Editing a minibinder against a GAF domain-containing protein

The target is a GAF domain-containing protein from Comamonadaceae.

Target sequence: MRFSTSTFLDIPTSHRATPTRSRIDSVREALRTGGIENGLRELNLGVPHRYSGIFRLDGDLLQNTHMVDKQGLPRPDGLETVVLSDSFCQIVLRDGFLLADHSGRDPRLAASPYQNIVVAYHGVPILDNAGELSGTLCHFDMVEQSISDAEFACLQEAARLFAGLLSRRS

Starting binder, 86 residues: MSLEEEYLRGFRRQFEGASPRLRRTFVRVVERFLDGEGSRRYQRRMADVLINGAEAIVESRRASRSTRRTGRRQARLLRRLRRRLR

This is the structural model for those sequences.
Amino acid sequence: MRFSTSTFLDIPTSHRATPTRSRIDSVREALRTGGIENGLRELNLGVPHRYSGIFRLDGDLLQNTHMVDKQGLPRPDGLETVVLSDSFCQIVLRDGFLLADHSGRDPRLAASPYQNIVVAYHGVPILDNAGELSGTLCHFDMVEQSISDAEFACLQEAARLFAGLLSRRS
Amino acid sequence: MSLEEEYLRGFRRQFEGASPRLRRTFVRVVERFLDGEGSRRYQRRMADVLINGAEAIVESRRASRSTRRTGRRQARLLRRLRRRLR
């Protein structure tokens, strides 16, 4: 009997995806394939918040450079450009993060005109290549939301990934 | 020397060259963390902010071998402190 051993084709091996793959690996892949907007959309998929956004410091203002809305609607009025001293972002830049499940119950937010309009807010700073505070990355919603420990860790890791891409812009 | 004291010693070195704003921000997180502010879950989240900060500073510019070593050591100390919060 003769075997046709010359036809030992590499049999495709279907590797099961590991169930413990990091959420940040999914965000990194989305960034690689579709840029910041795609990465932000992937990041948003892991949280209940309607919105995720990147706000870049511009003097005394914050510019909303990227936003995901789960409902796909136009950006709400008043979020394109925000005065820094009115914003929740000033707390992120001062305190290194802000975790507010409901802004109306957070005394740090009592002076902001956005209190009770942006109800849930979970935000972290973005650092540029010089190590300076350059903006914020956040999840937010007009209703109460919480963020899991795993997704808060993912938010922080994503801020480092986005910082690299944002720093390449002029 | 306590784990907290060991961390604080390296923290000052790690942020010595940082901008004043960045340094003030992380000092505030460190003070709140070491004072035990909030629930154990909130304290774990502050530890995670500090760990991420150590890793980000190591990666944000050309880092010397000494800077990278300090940052990695600080992250390890913070992970030990975080584990005590479970």

All structures and binding effects here are computed estimates that only experiments could confirm.

Round 1 makes E59H, and the variant is predicted to bind far more weakly than the parent, the best design so far. Binder E59, in helix 3, forms a salt bridge with target R160. Histidine is shorter and mostly neutral, so it probably cannot replace that pairing, and the variant has no reliable placement on the target.

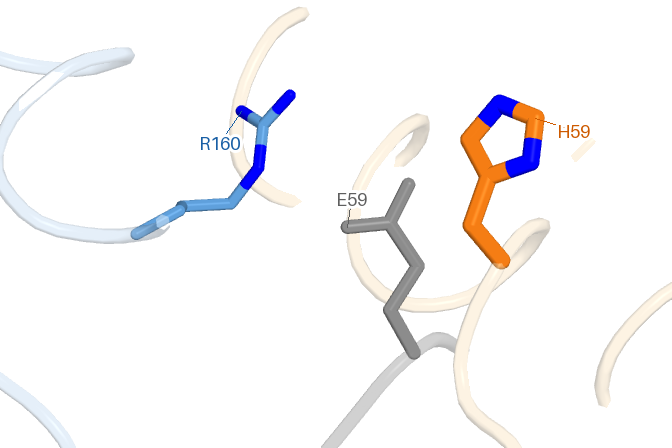
E59H near target R160, overlaid on the parent's pose, with the old side chain gray, the new one orange and target residues blue. Dashes in these pictures mark polar contacts in a single prediction; the description keeps to bonds found in a majority of the models.

Round 2 combines R28E and R32K in helix 2, which greatly destabilize the modelled complex. Binder R28 lies against target R94 and D95 and forms a salt bridge with the latter, while binder R32 sits near the like charge of target R108. Glutamate at 28 could repel D95, but the binding mode becomes uncertain and neither edit is tested alone.

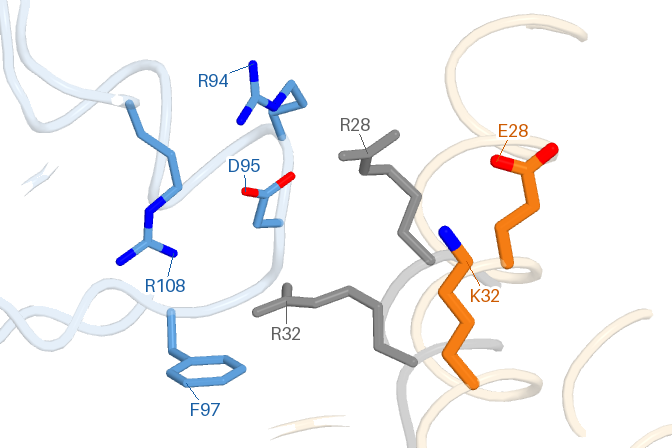
R28E and R32K overlaid on the parent's pose, with target R94, D95 and R108.

When round 3 introduces R21K, predicted binding declines sharply. Binder R21, in helix 2, rests against target L133. Lysine keeps the charge, yet no dependable pose emerges, which suggests that arginine's length and broad, flat tip matter here.

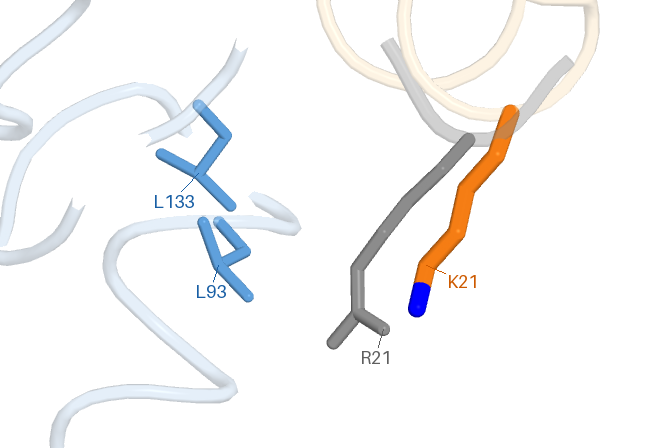
R21K with target L93 and L133.

Carrying L22D in round 4, the binder is severely impaired in predicted binding. Binder L22, also in helix 2, nestles against target L127 and L133. Aspartate would bring a charge to this hydrophobic patch, a likely reason why the variant cannot be placed with confidence.

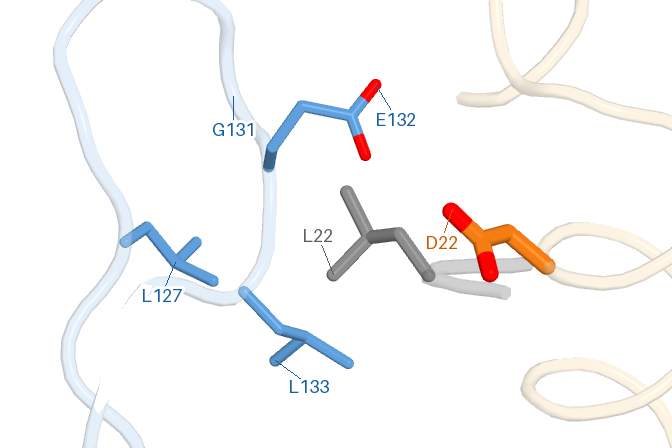
L22D overlaid on the parent's pose, with target L127, E132 and L133.

Round 5 assesses E59Y, and the binder is predicted to underperform the parent by a wide margin. Tyrosine can stack against arginine, but here no trustworthy pose appears. Like histidine, it lacks the negative charge that draws binder E59 to target R160.

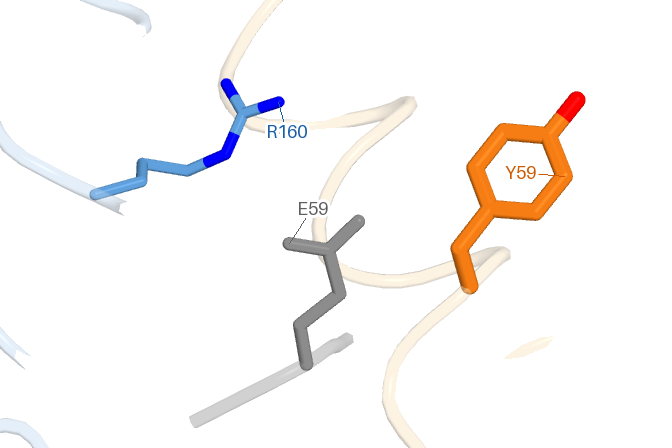
E59Y overlaid on the parent's pose, with target R160.

For S19E with L22I in round 6, the predicted verdict is greatly weakened binding. Binder S19, in the loop before helix 2, hydrogen bonds to target E132, whereas glutamate presses a like charge against it. Binder I22 touches E132 instead of target L127 and L133, the pose shifts, and binder A56 leaves target R160. Repulsion and lost hydrophobic contact may both contribute.

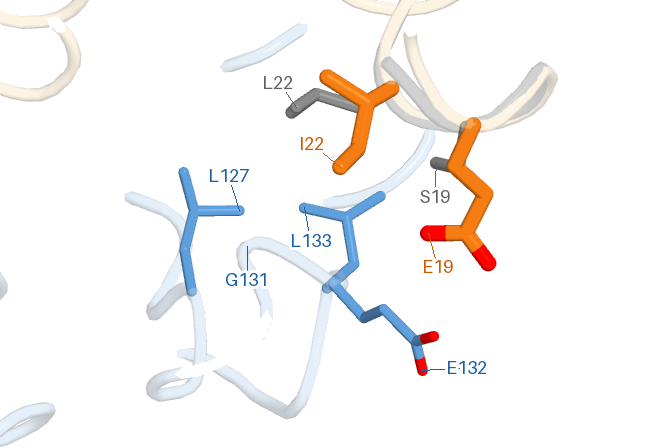
S19E and L22I with target L127, E132 and L133.

The round 7 variant, R45K with N52D in helix 3, is a much weaker binder by prediction and lacks a reliable pose. Binder R45 lies against target L99, I147 and F152, hydrogen bonds to the I147 backbone and pairs with target D149. Binder N52 touches target Q156 and R160, hydrogen bonding to the latter. Both edits look conservative, but either could disturb this network.

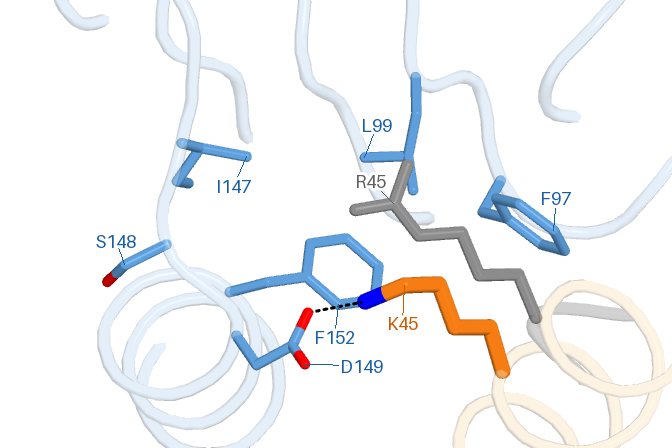
R45K with target F97, L99, I147, D149 and F152.

In round 8, R41Q and E55Q, both in helix 3, strongly destabilize the computed complex, leaving its geometry unresolved. Binder R41 hydrogen bonds to the backbone of target I147 and forms a salt bridge with D149, while binder E55 only grazes target R160. Losing the arginine is the likelier cause, though the edits are not separated.

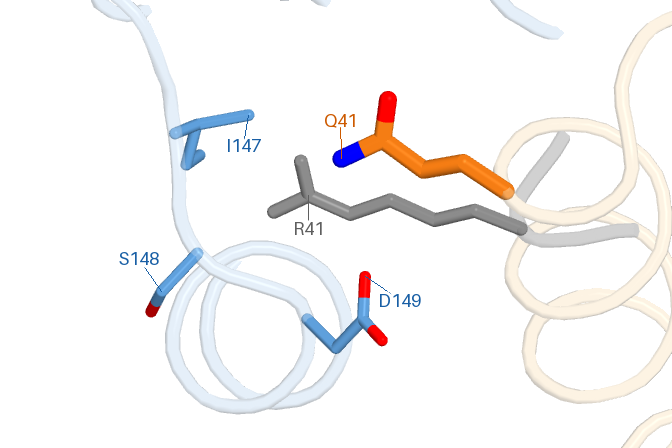
R41Q overlaid on the parent's pose, with target I147, S148 and D149.

When R32I, R45E and R61Y enter together in round 9, predicted binding falls steeply and no credible pose remains. Isoleucine removes the positive charge near target R108, and binder R61, in the loop after helix 3, has no steady contact to lose. Glutamate at 45 is the natural suspect, since it would put an acid beside target D149 and the hydrophobic L99 and F152.

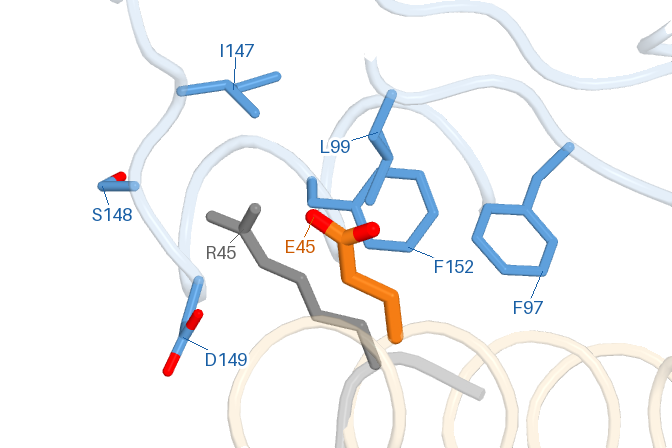
R45E overlaid on the parent's pose, with target L99, I147, D149 and F152.

With T25F and R41L in round 10, the binder is expected to be heavily impaired, and its placement is uncertain. Binder T25, in helix 2, hydrogen bonds to the backbone of target L93, which bulky phenylalanine cannot do. Leucine at 41 likewise cannot bond to target I147 or D149. Either loss could account for the result.

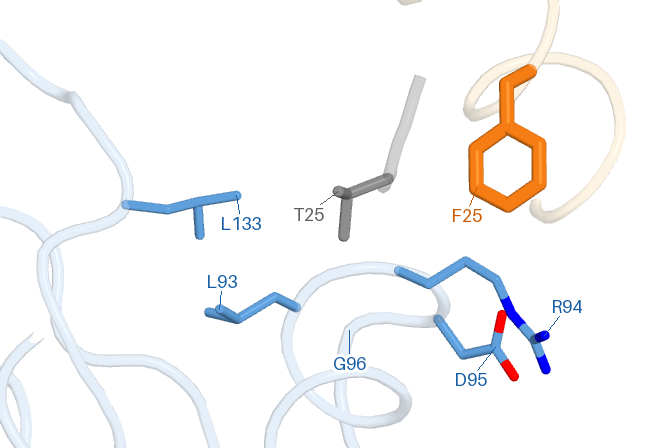
T25F overlaid on the parent's pose, with target L93, R94, D95 and L133.

Round 11 assesses M46R in helix 3, and the binder is predicted to outperform the parent. Arginine lies against target F97 as methionine does, but the pose shifts. Binder Y42 gains contact with target L99, binder R45 with F97, and binder V49 with G96. Binder R32 escapes the like charge of target R108, although binder L22 leaves target L127 and R45 loses its bond to the I147 backbone. The benefit may come from this overall reseating. M46R is carried forward.

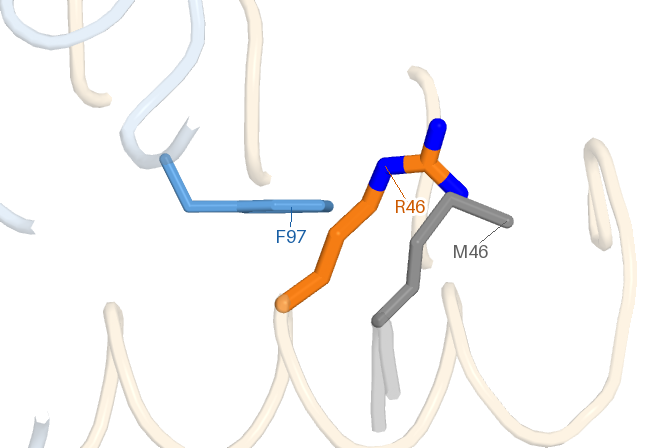
M46R with target F97.

For A56G with I57Y in round 12, the computed result is far weaker binding. In the new parent, binder A56 in helix 3 rests on target L127, while glycine merely brushes R160. Neither residue at binder position 57 makes steady contact. Binder E59 regains a salt bridge with target R160, but this may be outweighed by the lost methyl group and glycine's tendency to loosen helices.

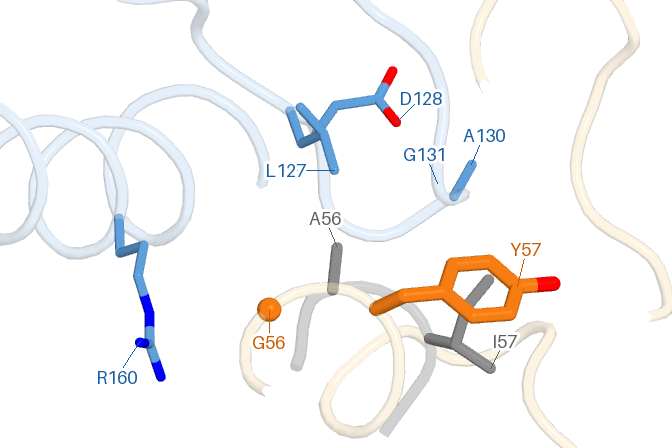
A56G and I57Y with target L127, A130, G131 and R160.

As a variant of the parent, R28Q in round 13 is predicted to be a much weaker binder. Glutamine removes the like charge beside target R94, but it also gives up the salt bridge with D95, scarcely reaching either residue as the pose shifts. Together with round 2, this suggests that the site prefers a long, positive side chain.

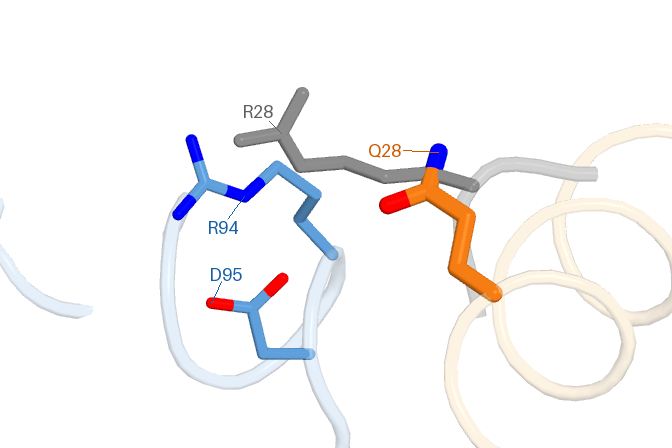
R28Q with target R94 and D95.

In round 14, V30A and E55L stabilize the modelled complex. Binder position 30, in helix 2, has no steady target contact before or after. Leucine at 55 lies against target R160 as glutamate does, and may suit the nonpolar stem of that arginine. Binder E59 now touches R160 and forms a salt bridge with it, and binder R28 hydrogen bonds to the backbone of target R94, while binder R46 leaves target F97. Neither edit can be credited alone, and both are carried forward.

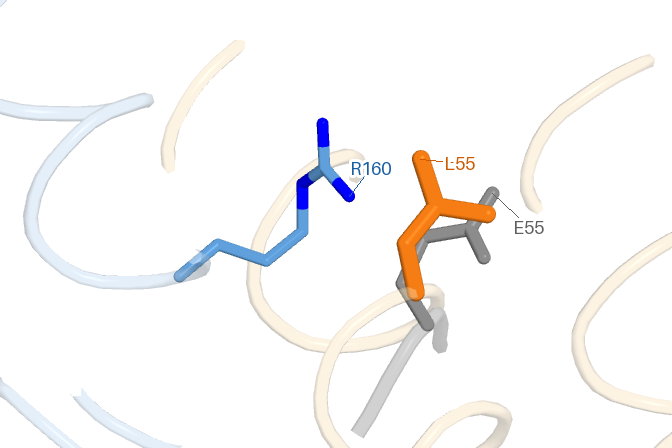
E55L with target R160.

When round 15 introduces R21E, V49P and I57L, predicted binding drops drastically and the pose is no longer dependable. In the parent, binder R21 lies against target L57 and L133, binder V49 against target G96, and binder I57 only skims target L127 and G131. Glutamate is a poor partner for leucines, and proline is likely to disrupt helix 3, so there are two plausible causes.

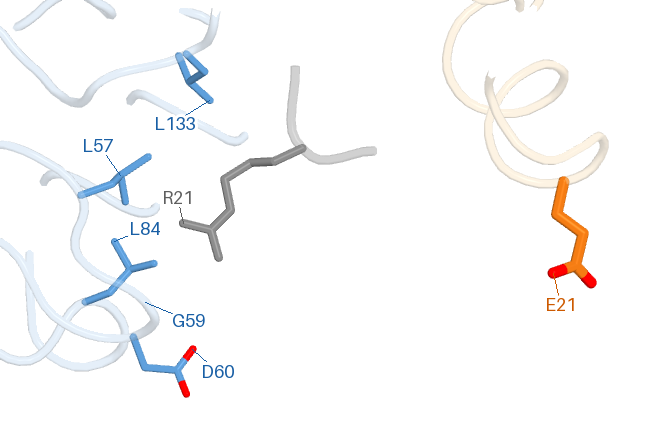
R21E overlaid on the parent's pose, with target L57, L84 and L133.

Carrying A18L in round 16, the binder is greatly impaired in computed binding. Binder A18, in the loop before helix 2, makes no steady contact, and leucine just grazes target G131. Binder L22 regains target L127, but binder R28 loses its bond to the target R94 backbone, A56 leaves target L127, and E59 lies less closely against target R160. The local contacts do not explain so large a drop.

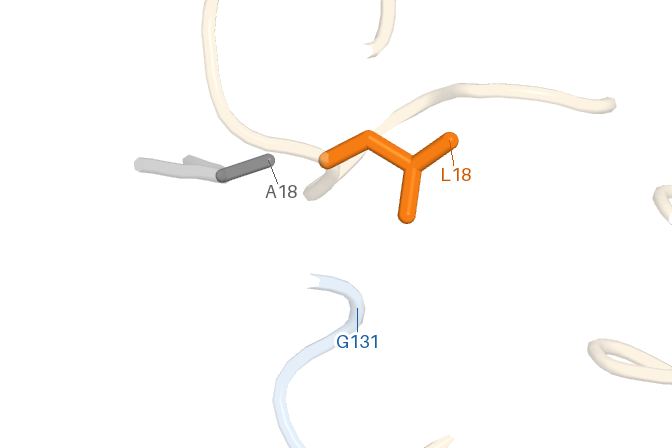
A18L with target G131.

Round 17 assesses A18L, R45I and D48N together, and the binder is predicted to outperform the parent. Binder L18 has no steady contact. In this parent, binder R45 touches target F97 and F152 and hydrogen bonds to Q156 through both side chain and backbone. Isoleucine keeps the aromatic contacts and the backbone bond and adds target L99. Nearby in helix 3, binder D48 hardly reaches target A153 and Q156, whereas asparagine rests against Q156 and hydrogen bonds to it. Binder L22 also regains target L127. Since A18L alone does badly, the gain probably comes from the helix 3 pair, with isoleucine filling a hydrophobic patch and asparagine taking over the polar role. All three edits are kept.

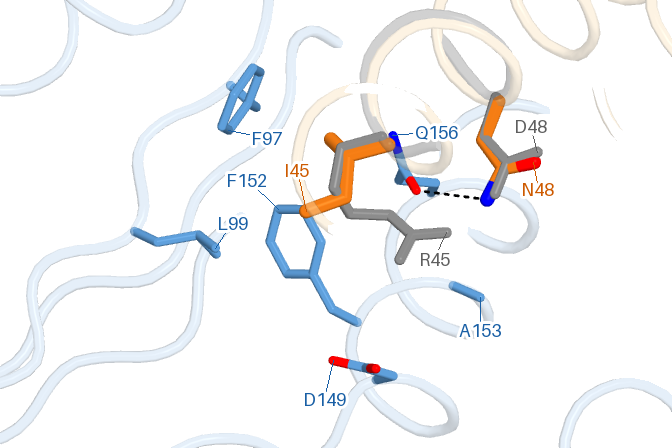
R45I and D48N with target F97, L99, F152 and Q156.

The round 17 design is the best overall, carrying A18L, V30A, R45I, M46R, D48N and E55L. It has a confidently modelled interface and is predicted to bind far better than the starting binder.

Final sequence: MSLEEEYLRGFRRQFEGLSPRLRRTFVRVAERFLDGEGSRRYQRIRANVLINGALAIVESRRASRSTRRTGRRQARLLRRLRRRLR

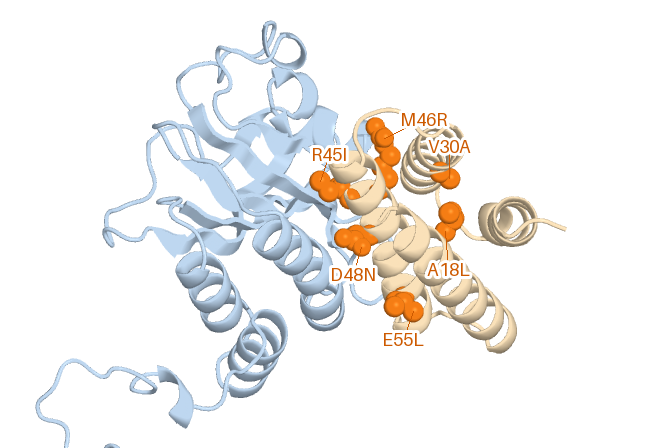
The final complex, with the target pale blue, the binder pale orange and side chains that differ from the start as orange spheres.

The predictions favor a binder that covers two hydrophobic patches and holds their edges with polar contacts. Around helix 2, they favor arginine at 21 against target L133, leucine at 22 against L127 and L133, and small hydroxyl side chains at 19 and 25 for target E132 and the L93 backbone. Arginine is preferred at 28, beside target R94, although in the final model binder R32 supplies the salt bridge to target D95.

Along helix 3, they favor arginine at 41 for target I147 and D149, and isoleucine at 45 against F97, L99 and F152, with binder Y42 and V49 alongside and asparagine at 48 for target Q156. Arginine at 46 helps, apparently indirectly. Target R160 is best met by binder N52, L55 and a negative charge at 59, with binder A56 resting on target L127. Beyond the helix, binder residues 60 to 62 lie against the target loop at N129 and A130.

The predictions disfavor acids facing target D95, E132, D149 or the leucine patch, glycine or proline within helix 3, lysine at 21, and loss of the charge at 28, 41 or 59. Many of these preferences come from combined edits, so they are less certain than those tested singly.